# A minibinder for tail fiber assembly protein p37

The target was tail fiber assembly protein p37 from Yersinia ruckeri.

Target sequence: MGNYVWSAQNRVFLAEALLPSYDDAGWNLSDIIKIDDSIYIEFNGNPPVGKQRGVINGMPAWVDLPPPTSGELISSANAEKSRLKSIADSGIEWRQDAVNDGSASDREIADLAAWRKYRVALMRIDTSKAPDIEWPLKPE

Starting binder: MSEKKREAIERIGRFAEENAPDKLDEFRPIFEKFESSSGSEAVEVFREMLRRFPEEIKKIPPDILEKLELFVYIEREE

This is the structural model for those sequences.
């Protein structure tokens, strides 16, 4: 496909051969520069862990990801609470069925009690306090 | 060739579901149009994508954008 250009403002590599398409679409191309293939190869791949593609001195560079916002932390905590509740519900449901059937082992009865305590503790978690949350320990 | 194009379209779809689910109904018709397009039509659909979704395209994984550009580059020669 030929050469690539870099746009620091758009934070993107663009195929030089397709610049007419980007221009036709109204993209601002005033800052494009030609780059060596080695720069393209290095920074066109997946970012290293904890990094994102950014700009230093008009050139591509790997920069740190921003910290999550308070809203993002709360949303993540709500998702985790929901996931853990689903696990607890499943573990309680079949063990309760075994108790009701009269076939539960002593271990299953003890595990049922532990999962119920866990689910109560879980449902009392205030996720609006994220990331300052003490998650209850999951039973065996 | 068309298998690699389909794969790229599927990756864009998954990326959109994860990162812009509120805009997925806007994206889906143009992705489908691009998948079925060829020749000068593929070039025009690509330009429509660039015009309608410039900020989203700047955020997709760079290897997906490279694949889209390659498909358009090949199609403009036909």
């Amino acid at each position: 496909m030929g050469n690539y250009v870099w746009s620091a403002q758009n934070r993107v590599f663009l195929a030089e051969a397709l610049l007419p398409s980007y221009d036709d679409a109204g993209w601002n191309l005033s800052d494009i520069i030609k780059i060596d293939d080695s720069i393209y190869i290095e920074f066109n791949g997946n970012p290293p862990v904890g990094k994102q593609r950014g700009v230093i001195n008009g050139m591509p560079a790997w920069v740190d990801l921003p910290p999550p916002t308070s809203g993002e932390l709360i949303s993540s905590a709500n998702a985790e609470k929901s996931r853990l509740k689903s696990i607890a519900d499943s573990g309680i449901e079949w063990r309760q069925d075994a108790v009701n059937d009269g076939s539960a082992s002593d271990r299953e009865i003890a595990d049922l009690a532990a999962w119920r305590k866990y689910r109560v503790a879980l449902m009392r978690i205030d996720t609006s306090k994220a990331p300052d949350i003490e998650w209850p320990l999951k039973p065996e | 060739m068309s298998e690699k194009k389909r794969e790229a379209i599927e990756r864009i779809g998954r990326f959109a579901e994860e990162n812009a689910p509120d805009k997925l109904d806007e994206f889906r018709p143009i992705f489908e149009k691009f998948e079925s397009s060829s020749g000068s039509e593929a070039v025009e659909v690509f330009r429509e994508m660039l015009r309608r979704f410039p900020e989203e395209i700047k955020k997709i994984p760079p290897d997906i954008l490279e694949k889209l550009e390659l498909f358009v580059y090949i199609e403009r020669e036909e």

Every structure and outcome here came from computational prediction, not from a laboratory measurement.

## Around the target's Y22 and W27

Step 1, L65D/L70D, greatly reduced predicted binding relative to the starting design, which served as the template. In binder helix 5, L65 had grazed the target's V12, F13 and Y22, while L70 had rested against target M1. Neither aspartate kept a steady contact. Placing short, charged side chains beside largely nonpolar groups was probably costly, though the loss could not be assigned to either change alone.

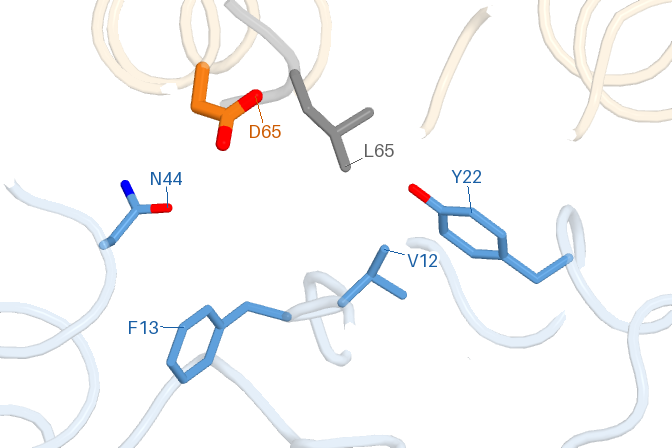
L65D near target V12, F13, Y22 and N44, with the old side chain gray, the new one orange and target residues blue. These views use one predicted model apiece and draw its polar contacts as dashes; the text goes by what most predictions agree on, which may be fewer bonds.

In step 2, P54Q/I57V left predicted binding essentially unchanged. Both helix 4 positions lay against the target's W27 before and after, suggesting that its broad ring could accept different neighbors. The pair was not carried forward.

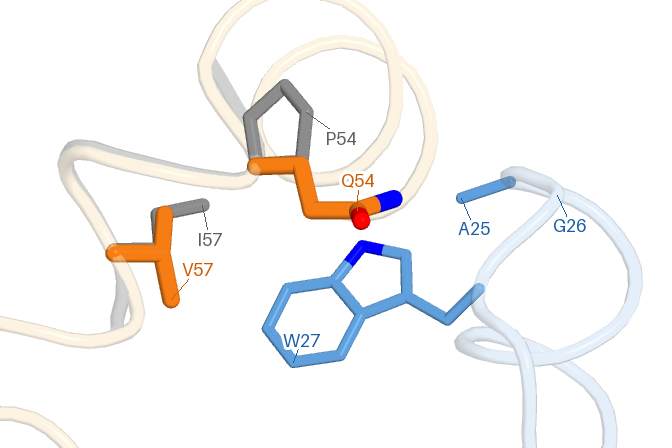
P54Q/I57V beside target A25, G26 and W27.

With L50N/E66D in step 3, predicted binding fell sharply. In helix 3, L50 had nestled among target S21, Y22, A25 and W27, while E66 in helix 5 had hydrogen-bonded to target Y40 and N44. The variant could not be placed reliably on the target. Asparagine may have been too polar for the leucine's site, or aspartate too short to reach the glutamate's partners.

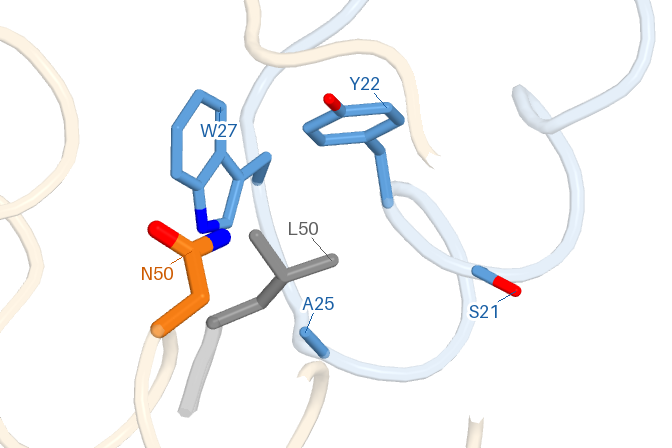
L50N, with the variant laid onto the template's pose, among target S21, Y22, A25 and W27.

## Helix 5 and the binder's charged side chains

Step 4 introduced V72A, and predicted binding was reduced. This helix 5 valine had leaned on target L18, whereas alanine made no lasting contact. The binder shifted, bringing its F46 against L18 but losing the backbone hydrogen bond between binder L50 and target W27. The valine's extra carbons probably helped cover L18.

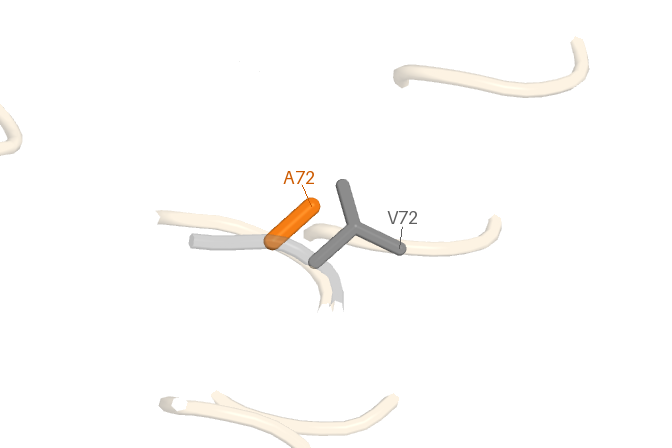
V72A, with the old binder laid onto the new pose and no target residue near enough to draw.

R51H/E66S, in step 5, reduced predicted binding severely. R51 in helix 3 had formed a salt bridge with target D24 and touched target A25, and binder E66 had reached target Y40 and N44. Both replacements were shorter and largely uncharged, so either could have broken those polar links. No dependable pose emerged to show what happened.

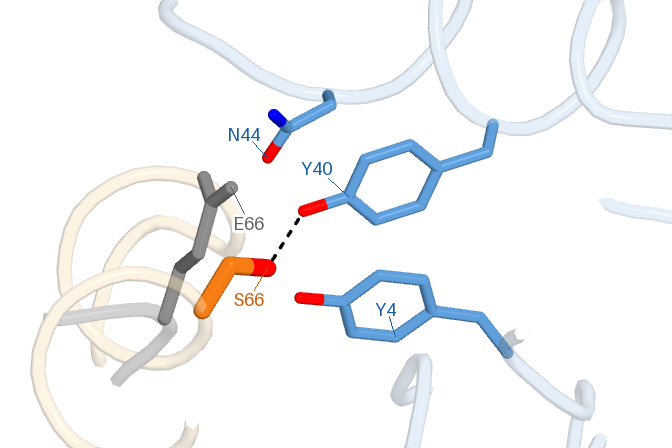
E66S with target Y4, Y40 and N44.

Step 6 made the single change D63E, and predicted binding dropped steeply. The helix 5 aspartate had only brushed target N44, and glutamate found no regular partner. Elsewhere, binder E69 and L70 lost contact with target M1, and binder R47 no longer rested on target D24. These small differences did not explain so large a loss.

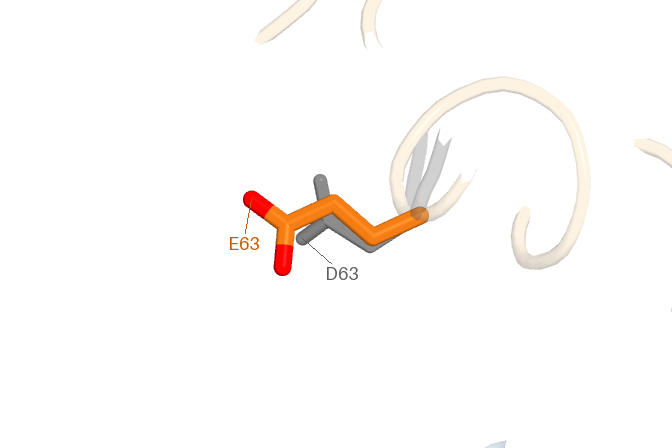
D63E, with the old binder superimposed on the new pose and no target residue close enough to show.

K58Y greatly reduced predicted binding in step 7. The helix 4 lysine had hydrogen-bonded to target N10 and lain along both N10 and W27. With tyrosine, the binder's placement became uncertain. A rigid ring may have been unable to fit where a flexible chain with a charged tip had.

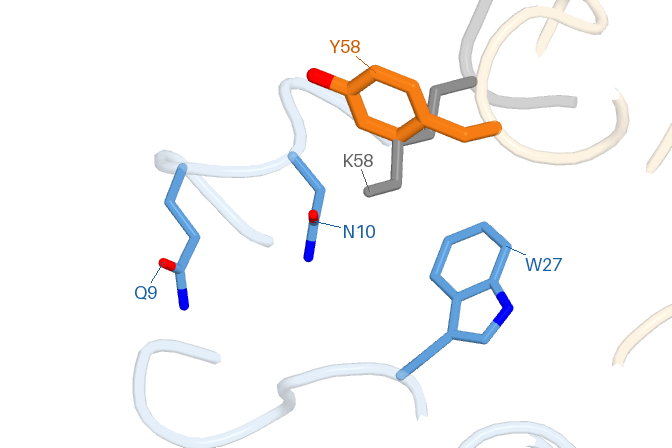
K58Y near target Q9, N10 and W27.

## Helix 5 along the target's strands

In step 8, E69Q improved predicted binding, and this variant became the template. The helix 5 glutamate had touched target M1, A15 and L18, with hydrogen bonds to the A15 backbone and to Y22. Glutamine kept those bonds, added another to the backbone of target F13, and exchanged the M1 contact for target L14. An amide can both donate and accept hydrogen bonds, whereas a carboxylate only accepts, which probably made glutamine the better partner for exposed strand backbone.

The pose also shifted. Binder V43 and F46 met target L18, and binder R47 traded its hydrogen bond to target S21 for a salt bridge with target D24. Binder E66 now lay against target V12 and F13.

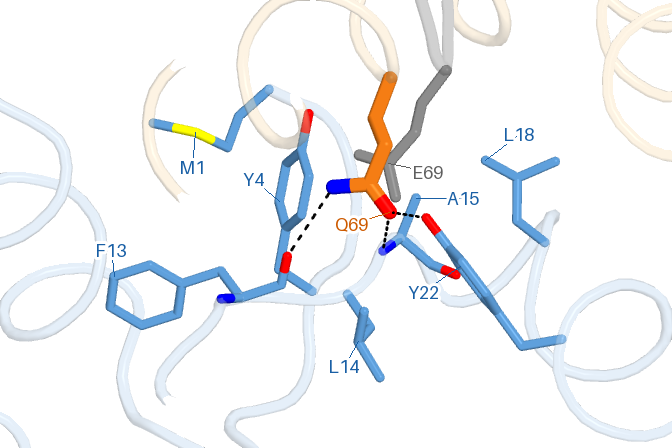
E69Q among target M1, Y4, F13, L14, A15, L18 and Y22.

Step 9 added L70H to the new template and reduced predicted binding. The leucine had only skimmed target Y4, while histidine hydrogen-bonded to it. However, binder V43 and Q69 lost contact with target L18, and binder Y73 lost its bond to the backbone of target N3. The new hydrogen bond apparently did not pay for the disturbance elsewhere.

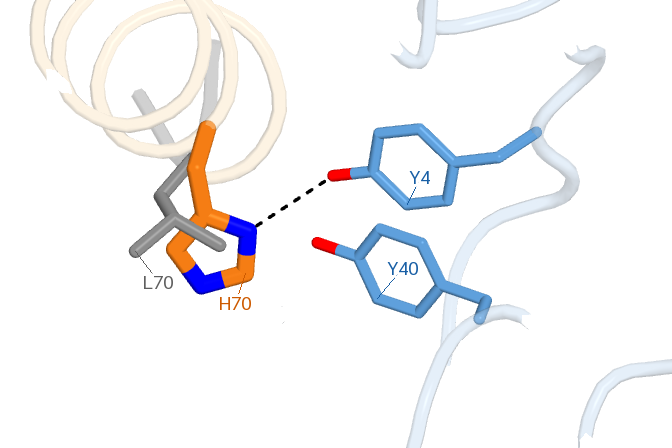
L70H beside target Y4 and Y40.

Q69W followed in step 10, with a large reduction in predicted binding. The glutamine had bonded to target F13, A15 and Y22, but the tryptophan variant had no trustworthy bound arrangement. Its large ring probably crowded the site and could not reproduce the amide's hydrogen bonds.

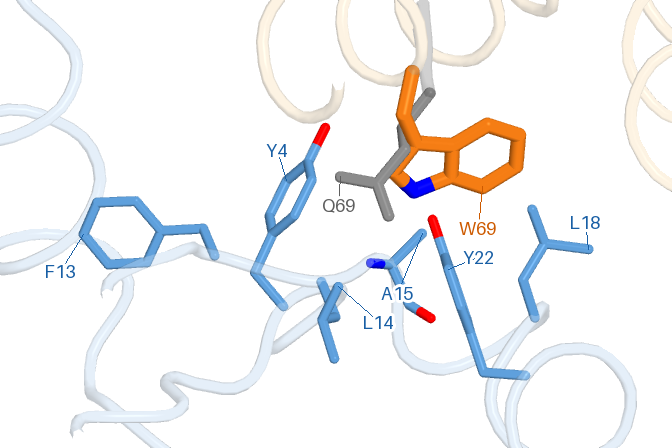
Q69W with target Y4, F13, L14, A15, L18 and Y22.

## Helix 4 and the target's N-terminal region

Step 11 combined I57T/Y73H, and predicted binding declined. Binder position 57 stayed in marginal contact with target W27. In helix 5, Y73 had covered target G2, Y4 and A15 and bonded to the N3 backbone, whereas the smaller histidine touched only target A17. The salt bridge from binder R47 to target D24 also disappeared. Losing the tyrosine's reach was a plausible cause, although Y73H was not tested alone.

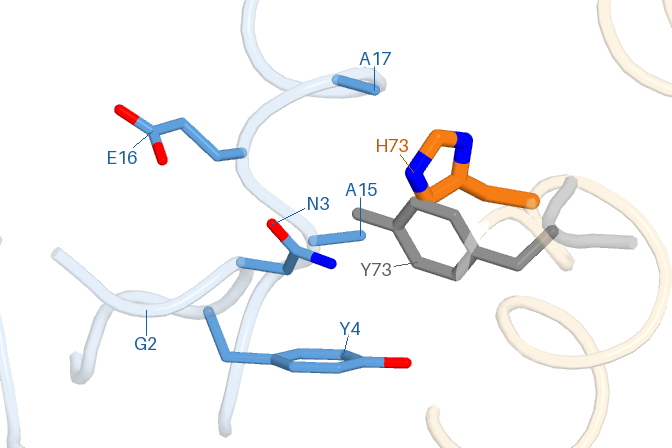
Y73H near target G2, N3, Y4, A15, E16 and A17.

After K58R in step 12, predicted binding was about the same, and the template kept its lysine. Arginine preserved the contact with target W27 and added a hydrogen bond to the backbone of target G26. Taken with the earlier tyrosine result, this suggested that a long, flexible, positive side chain suited the position, with no evident benefit from the added bond.

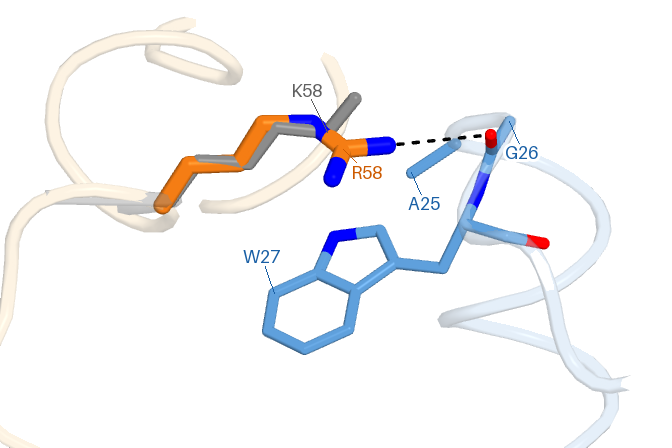
K58R beside target A25, G26 and W27.

## The target's F13, L18 and W27

Step 13, Q69S, strongly reduced predicted binding. Serine lost the glutamine's hydrogen bonds to target F13, A15 and Y22 and only grazed L18 and Y22. Polarity alone thus seemed insufficient. Together, the glutamate, tryptophan and serine variants pointed to a need for both glutamine's length and its amide.

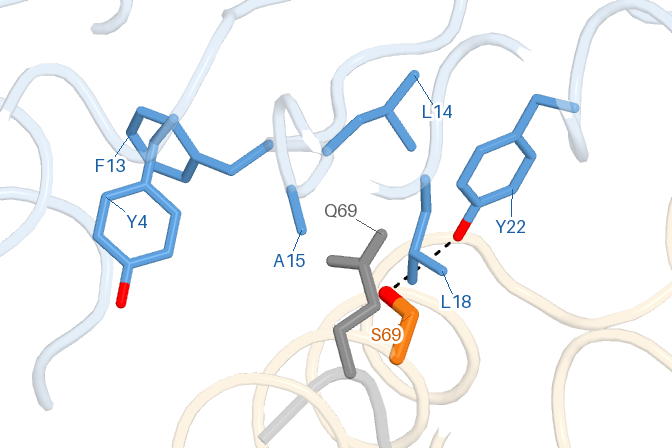
Q69S among target Y4, F13, L14, A15, L18 and Y22.

The charge reversal E66K reduced predicted binding in step 14. In this template, the glutamate had rested on target V12 and F13, bonded to the F13 backbone and formed a salt bridge with target R53. Lysine gave these up for faint contacts with target Y4, Y40 and N44, and the binder moved. Repulsion from R53 was a likely contributor.

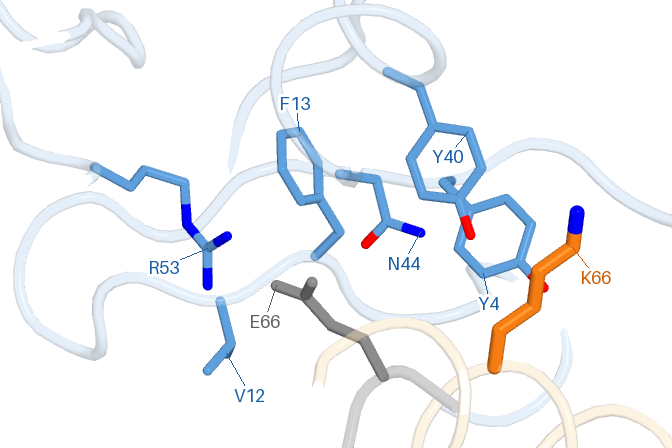
E66K with target Y4, V12, F13, Y40, N44 and R53.

Step 15 repeated V72A, now alongside Q69, and predicted binding was again reduced. Alanine lost the valine's contact with target L18, and binder V43 also parted from that leucine. The same outcome in both templates strengthened the inference that nonpolar bulk at position 72 was useful.

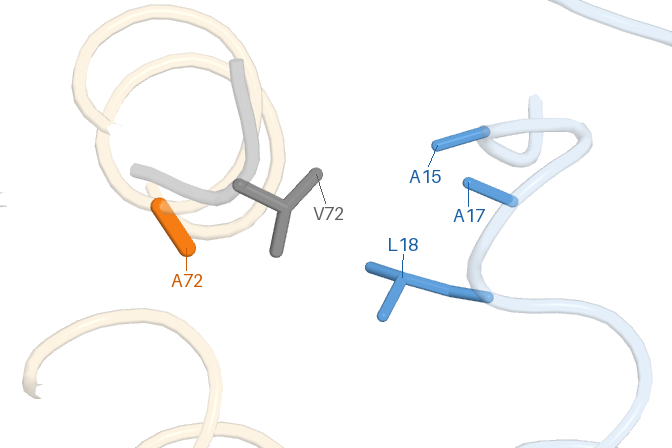
V72A near target A15, A17 and L18.

In step 16, I57V/I74E improved predicted binding, and both changes entered the template. Binder position 57 only brushed target W27 with either side chain, and position 74, in a loop, had no consistent target contact before or after. Elsewhere, binder L65 settled against target Y22, and binder Y73 gained a contact with target N3 and a hydrogen bond to the backbone of target A17. Binder F46 left target Y22, and binder R47 lost its salt bridge to target D24.

The changed residues' own contacts did not explain the gain, though a subtle reseating of helix 5 may have contributed. Neither change was tested alone, so neither could take the credit.

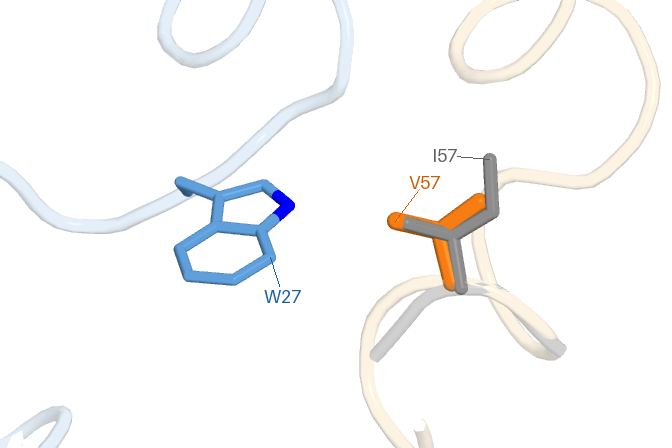
I57V beside target W27.

## The whole interface

The best design carried I57V/E69Q/I74E. Its predicted binding was greatly improved over the start, and its interface was modelled with confidence.

Final binder: MSEKKREAIERIGRFAEENAPDKLDEFRPIFEKFESSSGSEAVEVFREMLRRFPEEVKKIPPDILEKLQLFVYEEREE

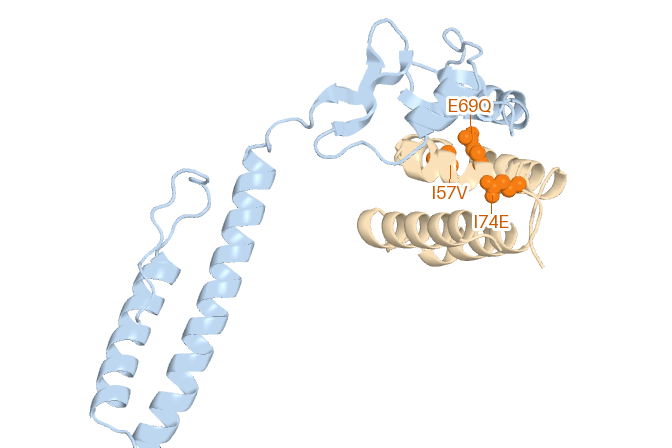
The final complex, with the target pale blue, the binder pale orange and the side chains of I57V/E69Q/I74E as orange spheres.

The predictions favored a binder whose helix 5 lay along the target strand from R11 to A15. Glutamine at binder position 69 was the clearest preference, with its amide bonding to that backbone and to target Y22. Around it, the favored binder side chains were glutamate at 66, paired with target R53, and valine at 72, covering target L18. In helix 4, either lysine or arginine at 58 suited target W27.

Support for other binder positions came from paired changes and was less certain. It pointed to tyrosine at 73, reaching the target's N-terminal residues, and to leucines at 50 and 65 against target Y22. Binder V43 and F46 also met target L18, and binder P62 met target R11 and V12, but none was varied.

The predictions disfavored a much smaller or bulkier side chain at binder position 69, lysine at 66, alanine at 72 and tyrosine at 58. They also argued against glutamate at 63, histidine at 70 and aspartates at 65 and 70 together. A new hydrogen bond was not enough on its own: the favored designs matched polar groups to the target's backbone while keeping L18, Y22 and W27 covered.